Researcher: The target is a polymerase beta nucleotidyltransferase domain-containing protein from Bacteroidota.

Target sequence: MKLTLEQIDQIKIFFSDKPVKKVYLFGSYARGEANENSDVDLLIDWDYSRIIGLDYVFWWEEIKELLHKDVDFVSLKYVSPLIENYVNEDKILIYEA

Starting binder: MTLAERAREAAEYAIEFGLPKEAMLEFKELKKQNPSSSDQEVALYALENVMAADLRRRYLENQ

Here is the predicted structure of the unmutated complex.
């Protein structure tokens, strides 16, 4: 199972007003191996030059409600060596500011 | 430290270490305990609590 074009569009719109440079999809949805209970794994290149404020508290639930799926945020800056190859091999750029 | 500086530090911590679910869960718990407090005030405390808890966890793991 892959994300639909509508779901990808929803992710693009969601991040368009956030302090991000790029958002990648990775994991089972990027590989087309997801099922209906799979998390949506997002790798995020945050724009640390912009003000990051209290609105962050609400983003997880907002995107979860938008997609009707659990979403995992992984920051590009903090990708551990243990998963780096896994993430880099299957990641798909879905948003760029 | 100003209120804005506190908010930035705590939010950037949660963003950097991928703690958005923890932040929302803490917000909901604090809002339940403090229903008349503003969402902004509760959000600040939620982010600060999540940062403090994660810093303690990282410290203990590095012992």
């Amino acid at each position: 199972m892959k994300l639909t074009l509508e779901q990808i569009d929803q992710i693009k719109i969601f991040f368009s007003d956030k302090p991000v440079k790029k958002v990648y999809l990775f994991g089972s949805y990027a590989r087309g191996e997801a099922n209906e209970n799979s998390d949506v794994d997002l790798l995020i290149d945050w724009d640390y030059s912009r003000i990051i404020g209290l609105d962050y508290v609400f983003w997880w639930e907002e995107i979860k409600e938008l997609l009707h799926k659990d979403v995992d945020f992984v920051s590009l800056k903090y990708v551990s060596p243990l998963i780096e190859n896994y993430v880099n091999e299957d990641k798909i750029l879905i948003y760029e500011a | 430290m100003t209120l804005a500086e506190r908010a930035r530090e705590a939010a950037e911590y949660a963003i950097e270490f991928g703690l958005p679910k923890e932040a929302m869960l803490e917000f909901k718990e604090l809002k339940k305990q403090n229903p008349s407090s503003s969402d902004q005030e509760v959000a600040l405390y939620a982010l600060e609590n999540v940062m403090a808890a994660d810093l303690r966890r990282r410290y203990l793991e590095n012992q």

Modeller: All structures and outcomes here come from computation, with none measured in the laboratory.

Researcher: The first trial is K21W, replacing a binder lysine that rests against the target's W60. What happens?

Modeller: Predicted binding is greatly reduced, and no reliable placement emerges. A rigid indole may not fit where the flexible lysine lies.

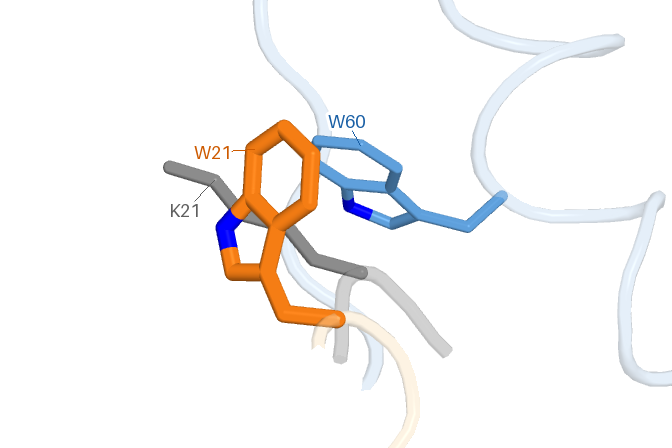
K21W beside target W60, with the old side chain gray, the new one orange and target residues blue. Here and below, any dashes link polar atoms that lie close in one sampled model; the discussion ignores those that don't recur across predictions.

Researcher: What about L44F, where the leucine touches target L54?

Modeller: It ranks far lower than the parent sequence. The binding mode is uncertain, so a poorer fit of the flat ring against L54 is only a guess.

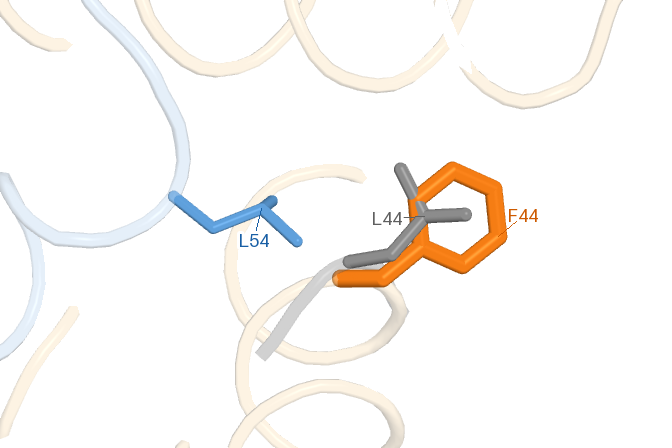
L44F with target L54.

Researcher: Binder P20 sits against target Y56, W60 and F73. How does P20W fare?

Modeller: It comes out behind in the prediction, without a dependable complex. Proline's compact ring probably nestles among those aromatics more easily than tryptophan can.

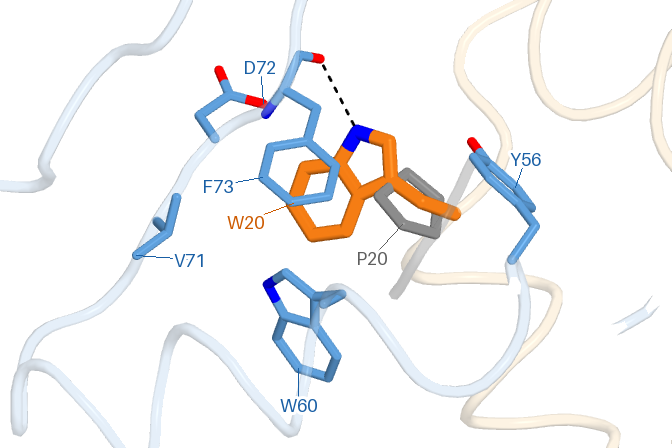
P20W among target Y56, W60 and F73.

Researcher: A11N/A14T replaces alanines touching target G53 and Y56, respectively. What is the result?

Modeller: The pair ranks much lower, and its contacts are unresolved. Either side chain might fit poorly or bury an unpaired polar group, but their effects cannot be separated.

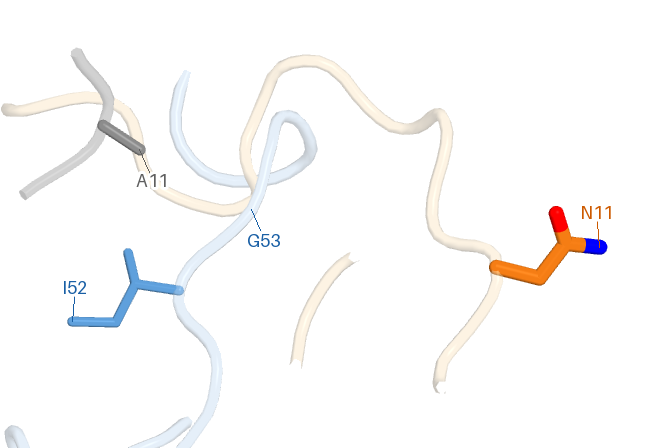
A11N laid onto the earlier design's pose, near target I52 and G53.

Researcher: And A43L, at an alanine meeting target L54, V57 and F58?

Modeller: Predicted binding drops sharply, leaving no trustworthy arrangement. The patch is hydrophobic, but it likely lacks room for leucine.

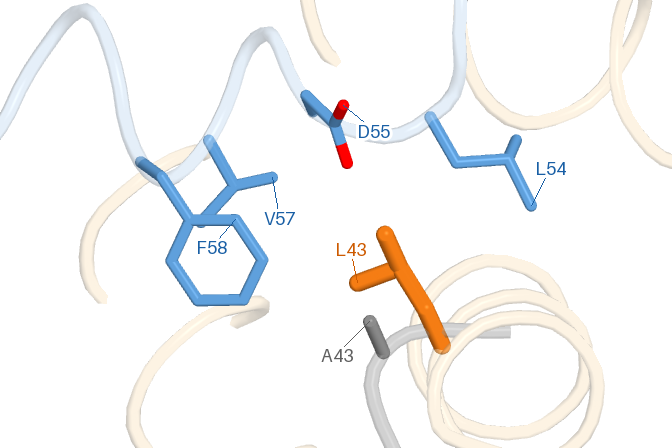
A43L facing target L54, V57 and F58.

Researcher: In A14G/Q40E, the alanine contacts target Y56 and the glutamine target L54. How does that compare?

Modeller: It falls far behind in the prediction, with the docking unclear. Glycine may cost packing and helix stability, or glutamate's charge may be unwelcome beside leucine.

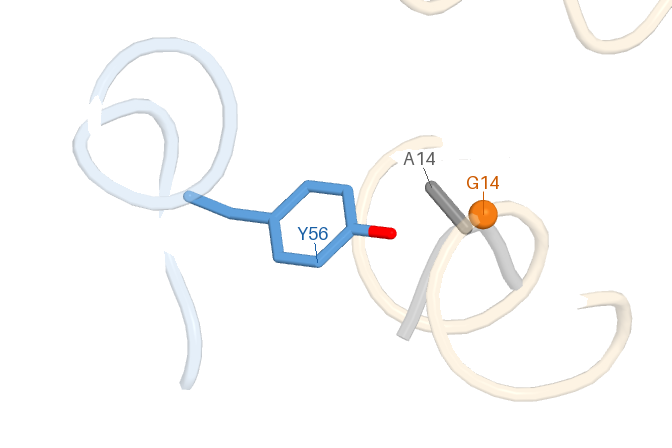
A14G beside target Y56.

Researcher: Binder R8 only grazes target I52. What does R8I do?

Modeller: It ranks far lower and cannot be placed with confidence. So faint a contact does not explain the loss.

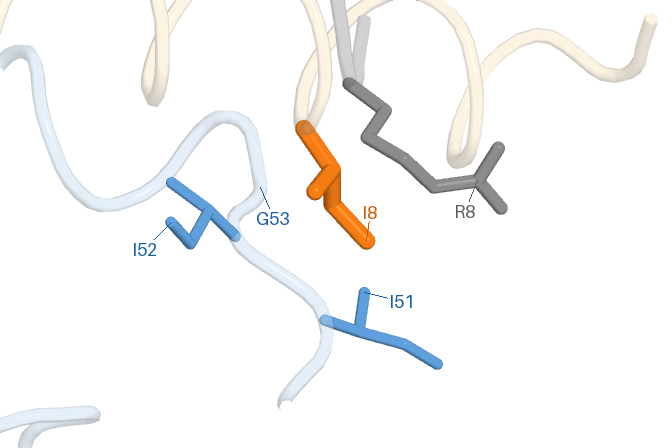
R8I laid onto the earlier design's pose, near target I51, I52 and G53.

Researcher: Binder I15 lies against target W46, I52 and Y56, while its backbone hydrogen-bonds to target S75. What about I15L?

Modeller: Predicted binding is reduced, and the new geometry is uncertain. Leucine is the same size but branches farther from the backbone, suggesting that shape matters here.

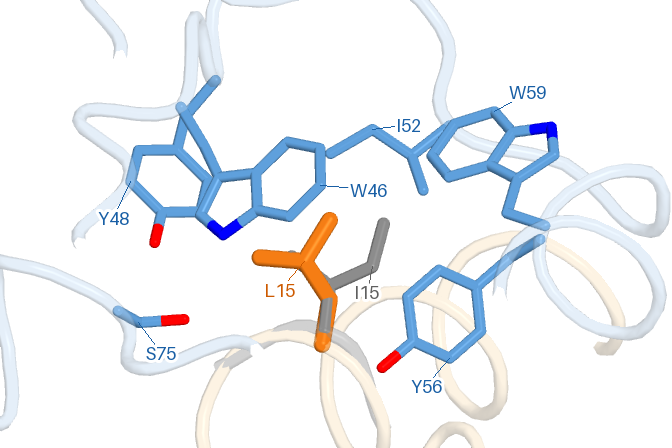
I15L amid target W46, I52, Y56 and S75.

Researcher: I15V/M24F changes that isoleucine along with a methionine touching target V57, F58, W60 and E61. Where does it rank?

Modeller: Far higher, and it becomes the parent sequence. Valine keeps isoleucine's contacts, including the backbone hydrogen bond. Phenylalanine meets F58, W60 and E61 but not V57, and binder K28 loses its salt bridge to E61. Valine's branching near the backbone may suit its pocket, and phenylalanine its aromatic neighbours, though neither can be credited alone.

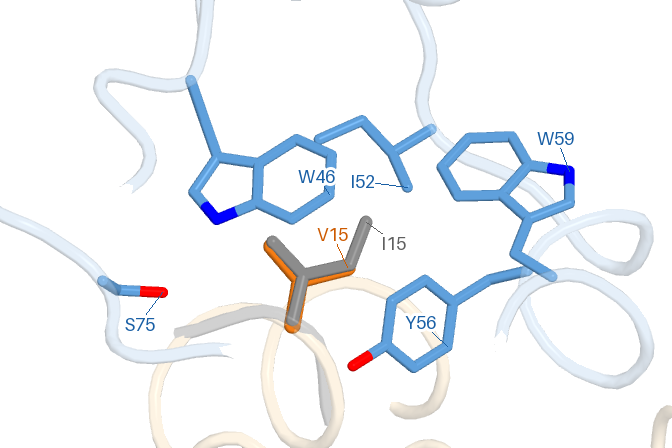
I15V amid target W46, I52, Y56 and S75.

Researcher: Binder Q40 now just brushes target L54, while binder L47 contacts target L54 and V57. What follows from Q40I/L47Y?

Modeller: Predicted binding is much reduced, with no settled placement. Tyrosine may be too bulky or polar for this aliphatic patch, although Q40I could contribute.

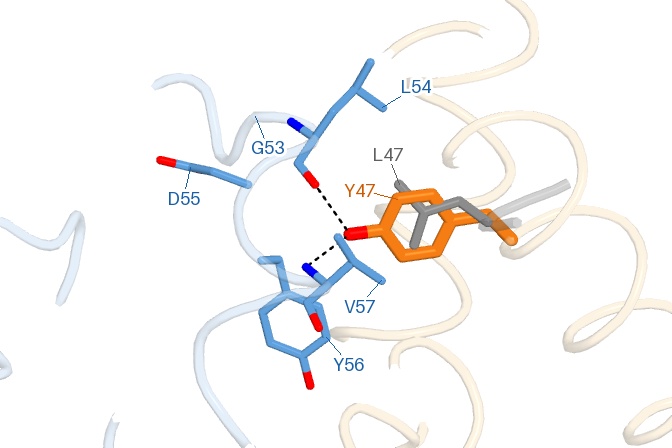
L47Y near target L54 and V57.

Researcher: And L47R alone, at that same leucine?

Modeller: It also ranks far lower, with no reliable structure for the complex. Putting a charge against target L54 and V57 is probably costly.

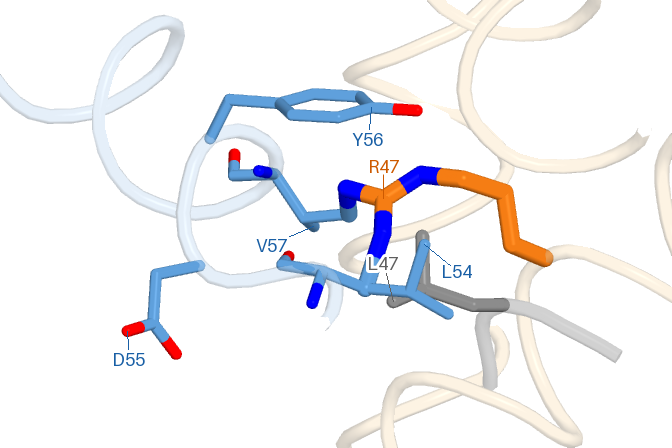
L47R near target L54 and V57.

Researcher: Binder E16 touches target Y48 and Y78 and forms a salt bridge with target K77. How does E16M do?

Modeller: It comes out ahead in the prediction and is carried forward. Methionine retains only Y78, and binder F17 loses its contact with that tyrosine. A nonpolar chain may suit the ring better, but the contacts alone do not explain the gain.

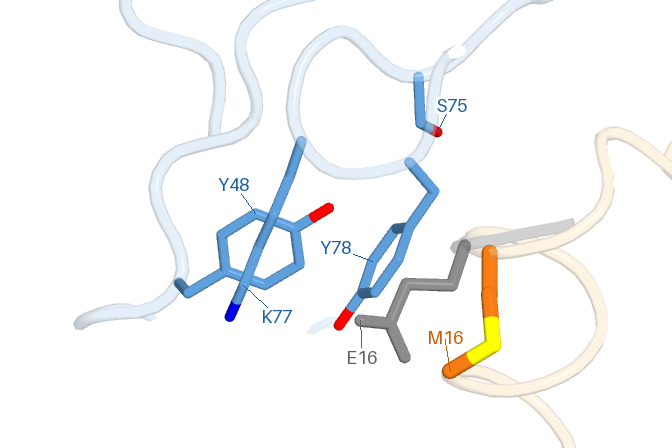
E16M with target Y48, K77 and Y78.

Researcher: Next is A43V/L44F. Both old residues touch target L54, and the alanine also meets target V57.

Modeller: This ranks lower than the parent sequence. Both replacements keep those contacts and valine adds target F58, but binder A11 loses target G53 and binder L47 loses target L54. The extra bulk may prop the surfaces apart.

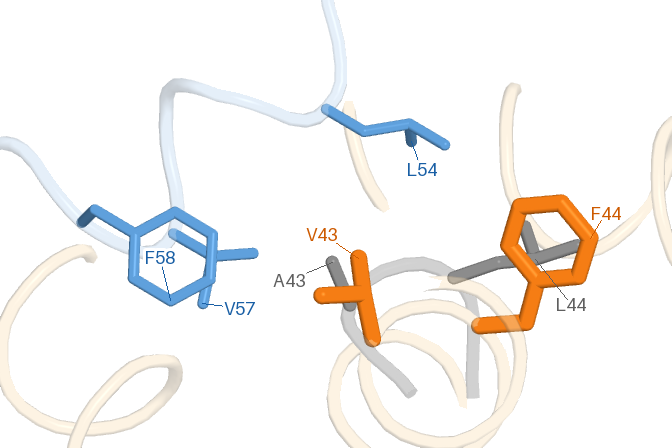
A43V/L44F facing target L54, V57 and F58.

Researcher: F24I/A43M changes that alanine and the phenylalanine lying against target F58, W60 and E61. What is predicted?

Modeller: A large loss, with no dependable binding mode. Methionine may crowd position 43, and removing the aromatic ring could also hurt.

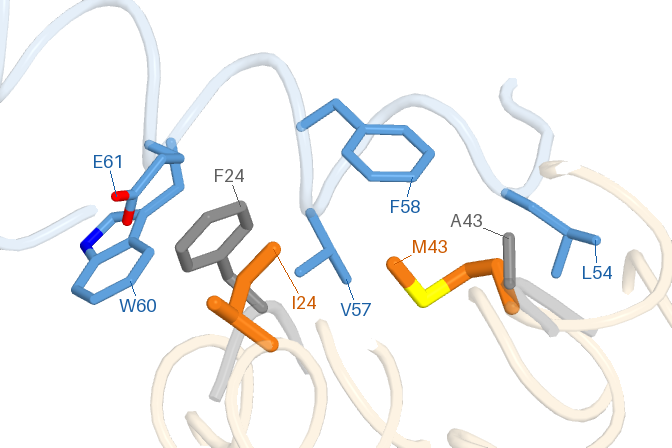
F24I/A43M with target L54, V57, F58, W60 and E61.

Researcher: How about A11G/A43G? The first alanine touches target G53, the second target L54 and V57.

Modeller: It comes out far behind in the prediction. The binder shifts, with G11 only skimming target I52 and G43 scarcely reaching L54 and V57. Losing the methyl groups plausibly loosens both the packing and the helices.

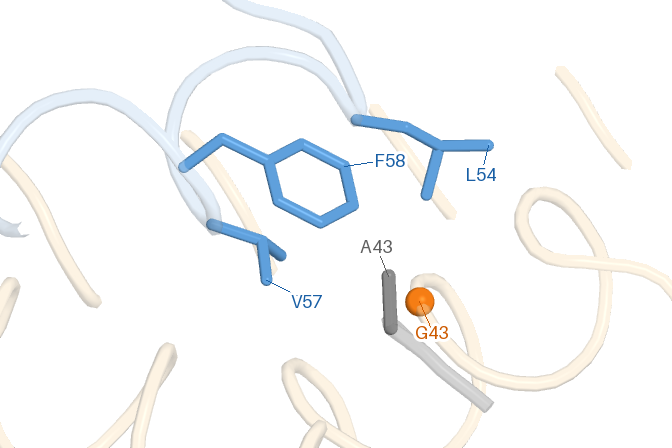
A43G facing target L54, V57 and F58.

Researcher: Binder E12 has no consistent partner on the target. What does E12Y do?

Modeller: Predicted binding is essentially unchanged, so the parent sequence keeps glutamate. The tyrosine lies against target Y48 and Y78 and hydrogen-bonds to Y78. Those gains may merely repay the cost of immobilizing it and stripping away water.

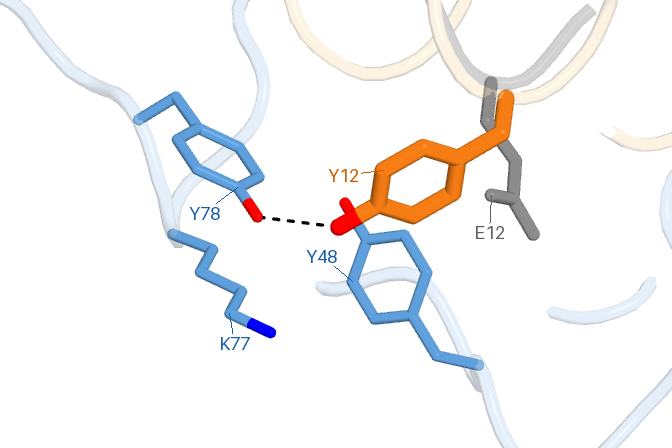
E12Y with target Y48, K77 and Y78.

Researcher: And A11T, at the alanine against target G53?

Modeller: Predicted binding is improved, and the replacement is kept. Threonine meets target I52 and Y56 instead of G53, while binder L47 loses target L54. Its short branched side chain probably reaches surface that alanine cannot.

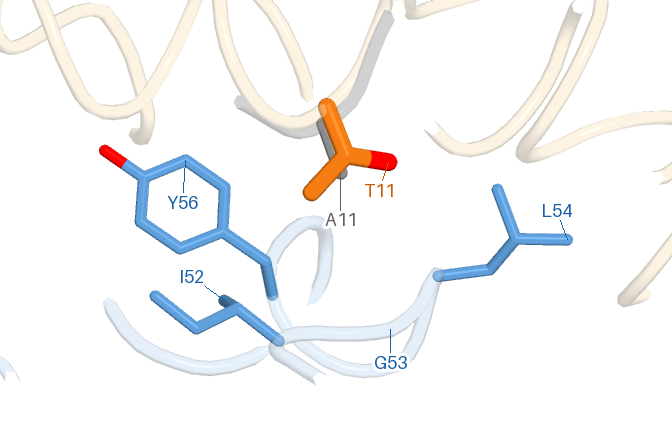
A11T near target I52, G53 and Y56.

Researcher: Which design is best overall?

Modeller: The one carrying A11T/I15V/E16M/M24F, which ranks far higher than the start and has a confidently predicted interface.

Its sequence: MTLAERAREATEYAVMFGLPKEAFLEFKELKKQNPSSSDQEVALYALENVMAADLRRRYLENQ

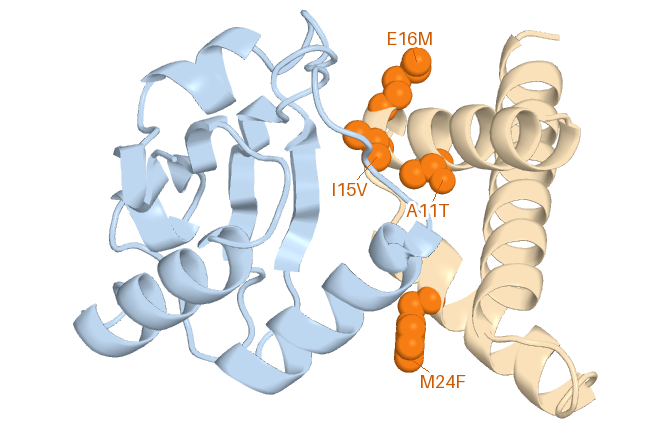
The final complex, with the target pale blue, the binder pale orange and side chains differing from the start as orange spheres.

Researcher: What does this target want from a binder?

Modeller: The predictions favor a close, mostly nonpolar fit. On the binder's first helix, that means short branched residues: T11 against target I52 and Y56, and V15 against those and W46, with a backbone hydrogen bond to target S75. Binder A14 adds packing and a backbone hydrogen bond to Y56, and methionine is preferred to glutamate at binder position 16, beside target Y78.

On the second helix, compact P20 suits target Y56, W60 and F73, and flexible K21 lies along W60. The binder's aromatic F24 and F27 flank target F58, though F24's benefit is seen only together with V15. On the third, they favor alanine at 43 and leucines at 44 and 47, covering target L54 and V57.

They disfavor tryptophan at binder positions 20 and 21, extra bulk at 43 and 44, arginine at 47, leucine at 15 and isoleucine at 8. Glycines in place of interface alanines also fare poorly, though they appear only in paired replacements. Fit seems to matter more than added contacts, since designs can rank higher despite losing a salt bridge and stay level despite gaining a hydrogen bond.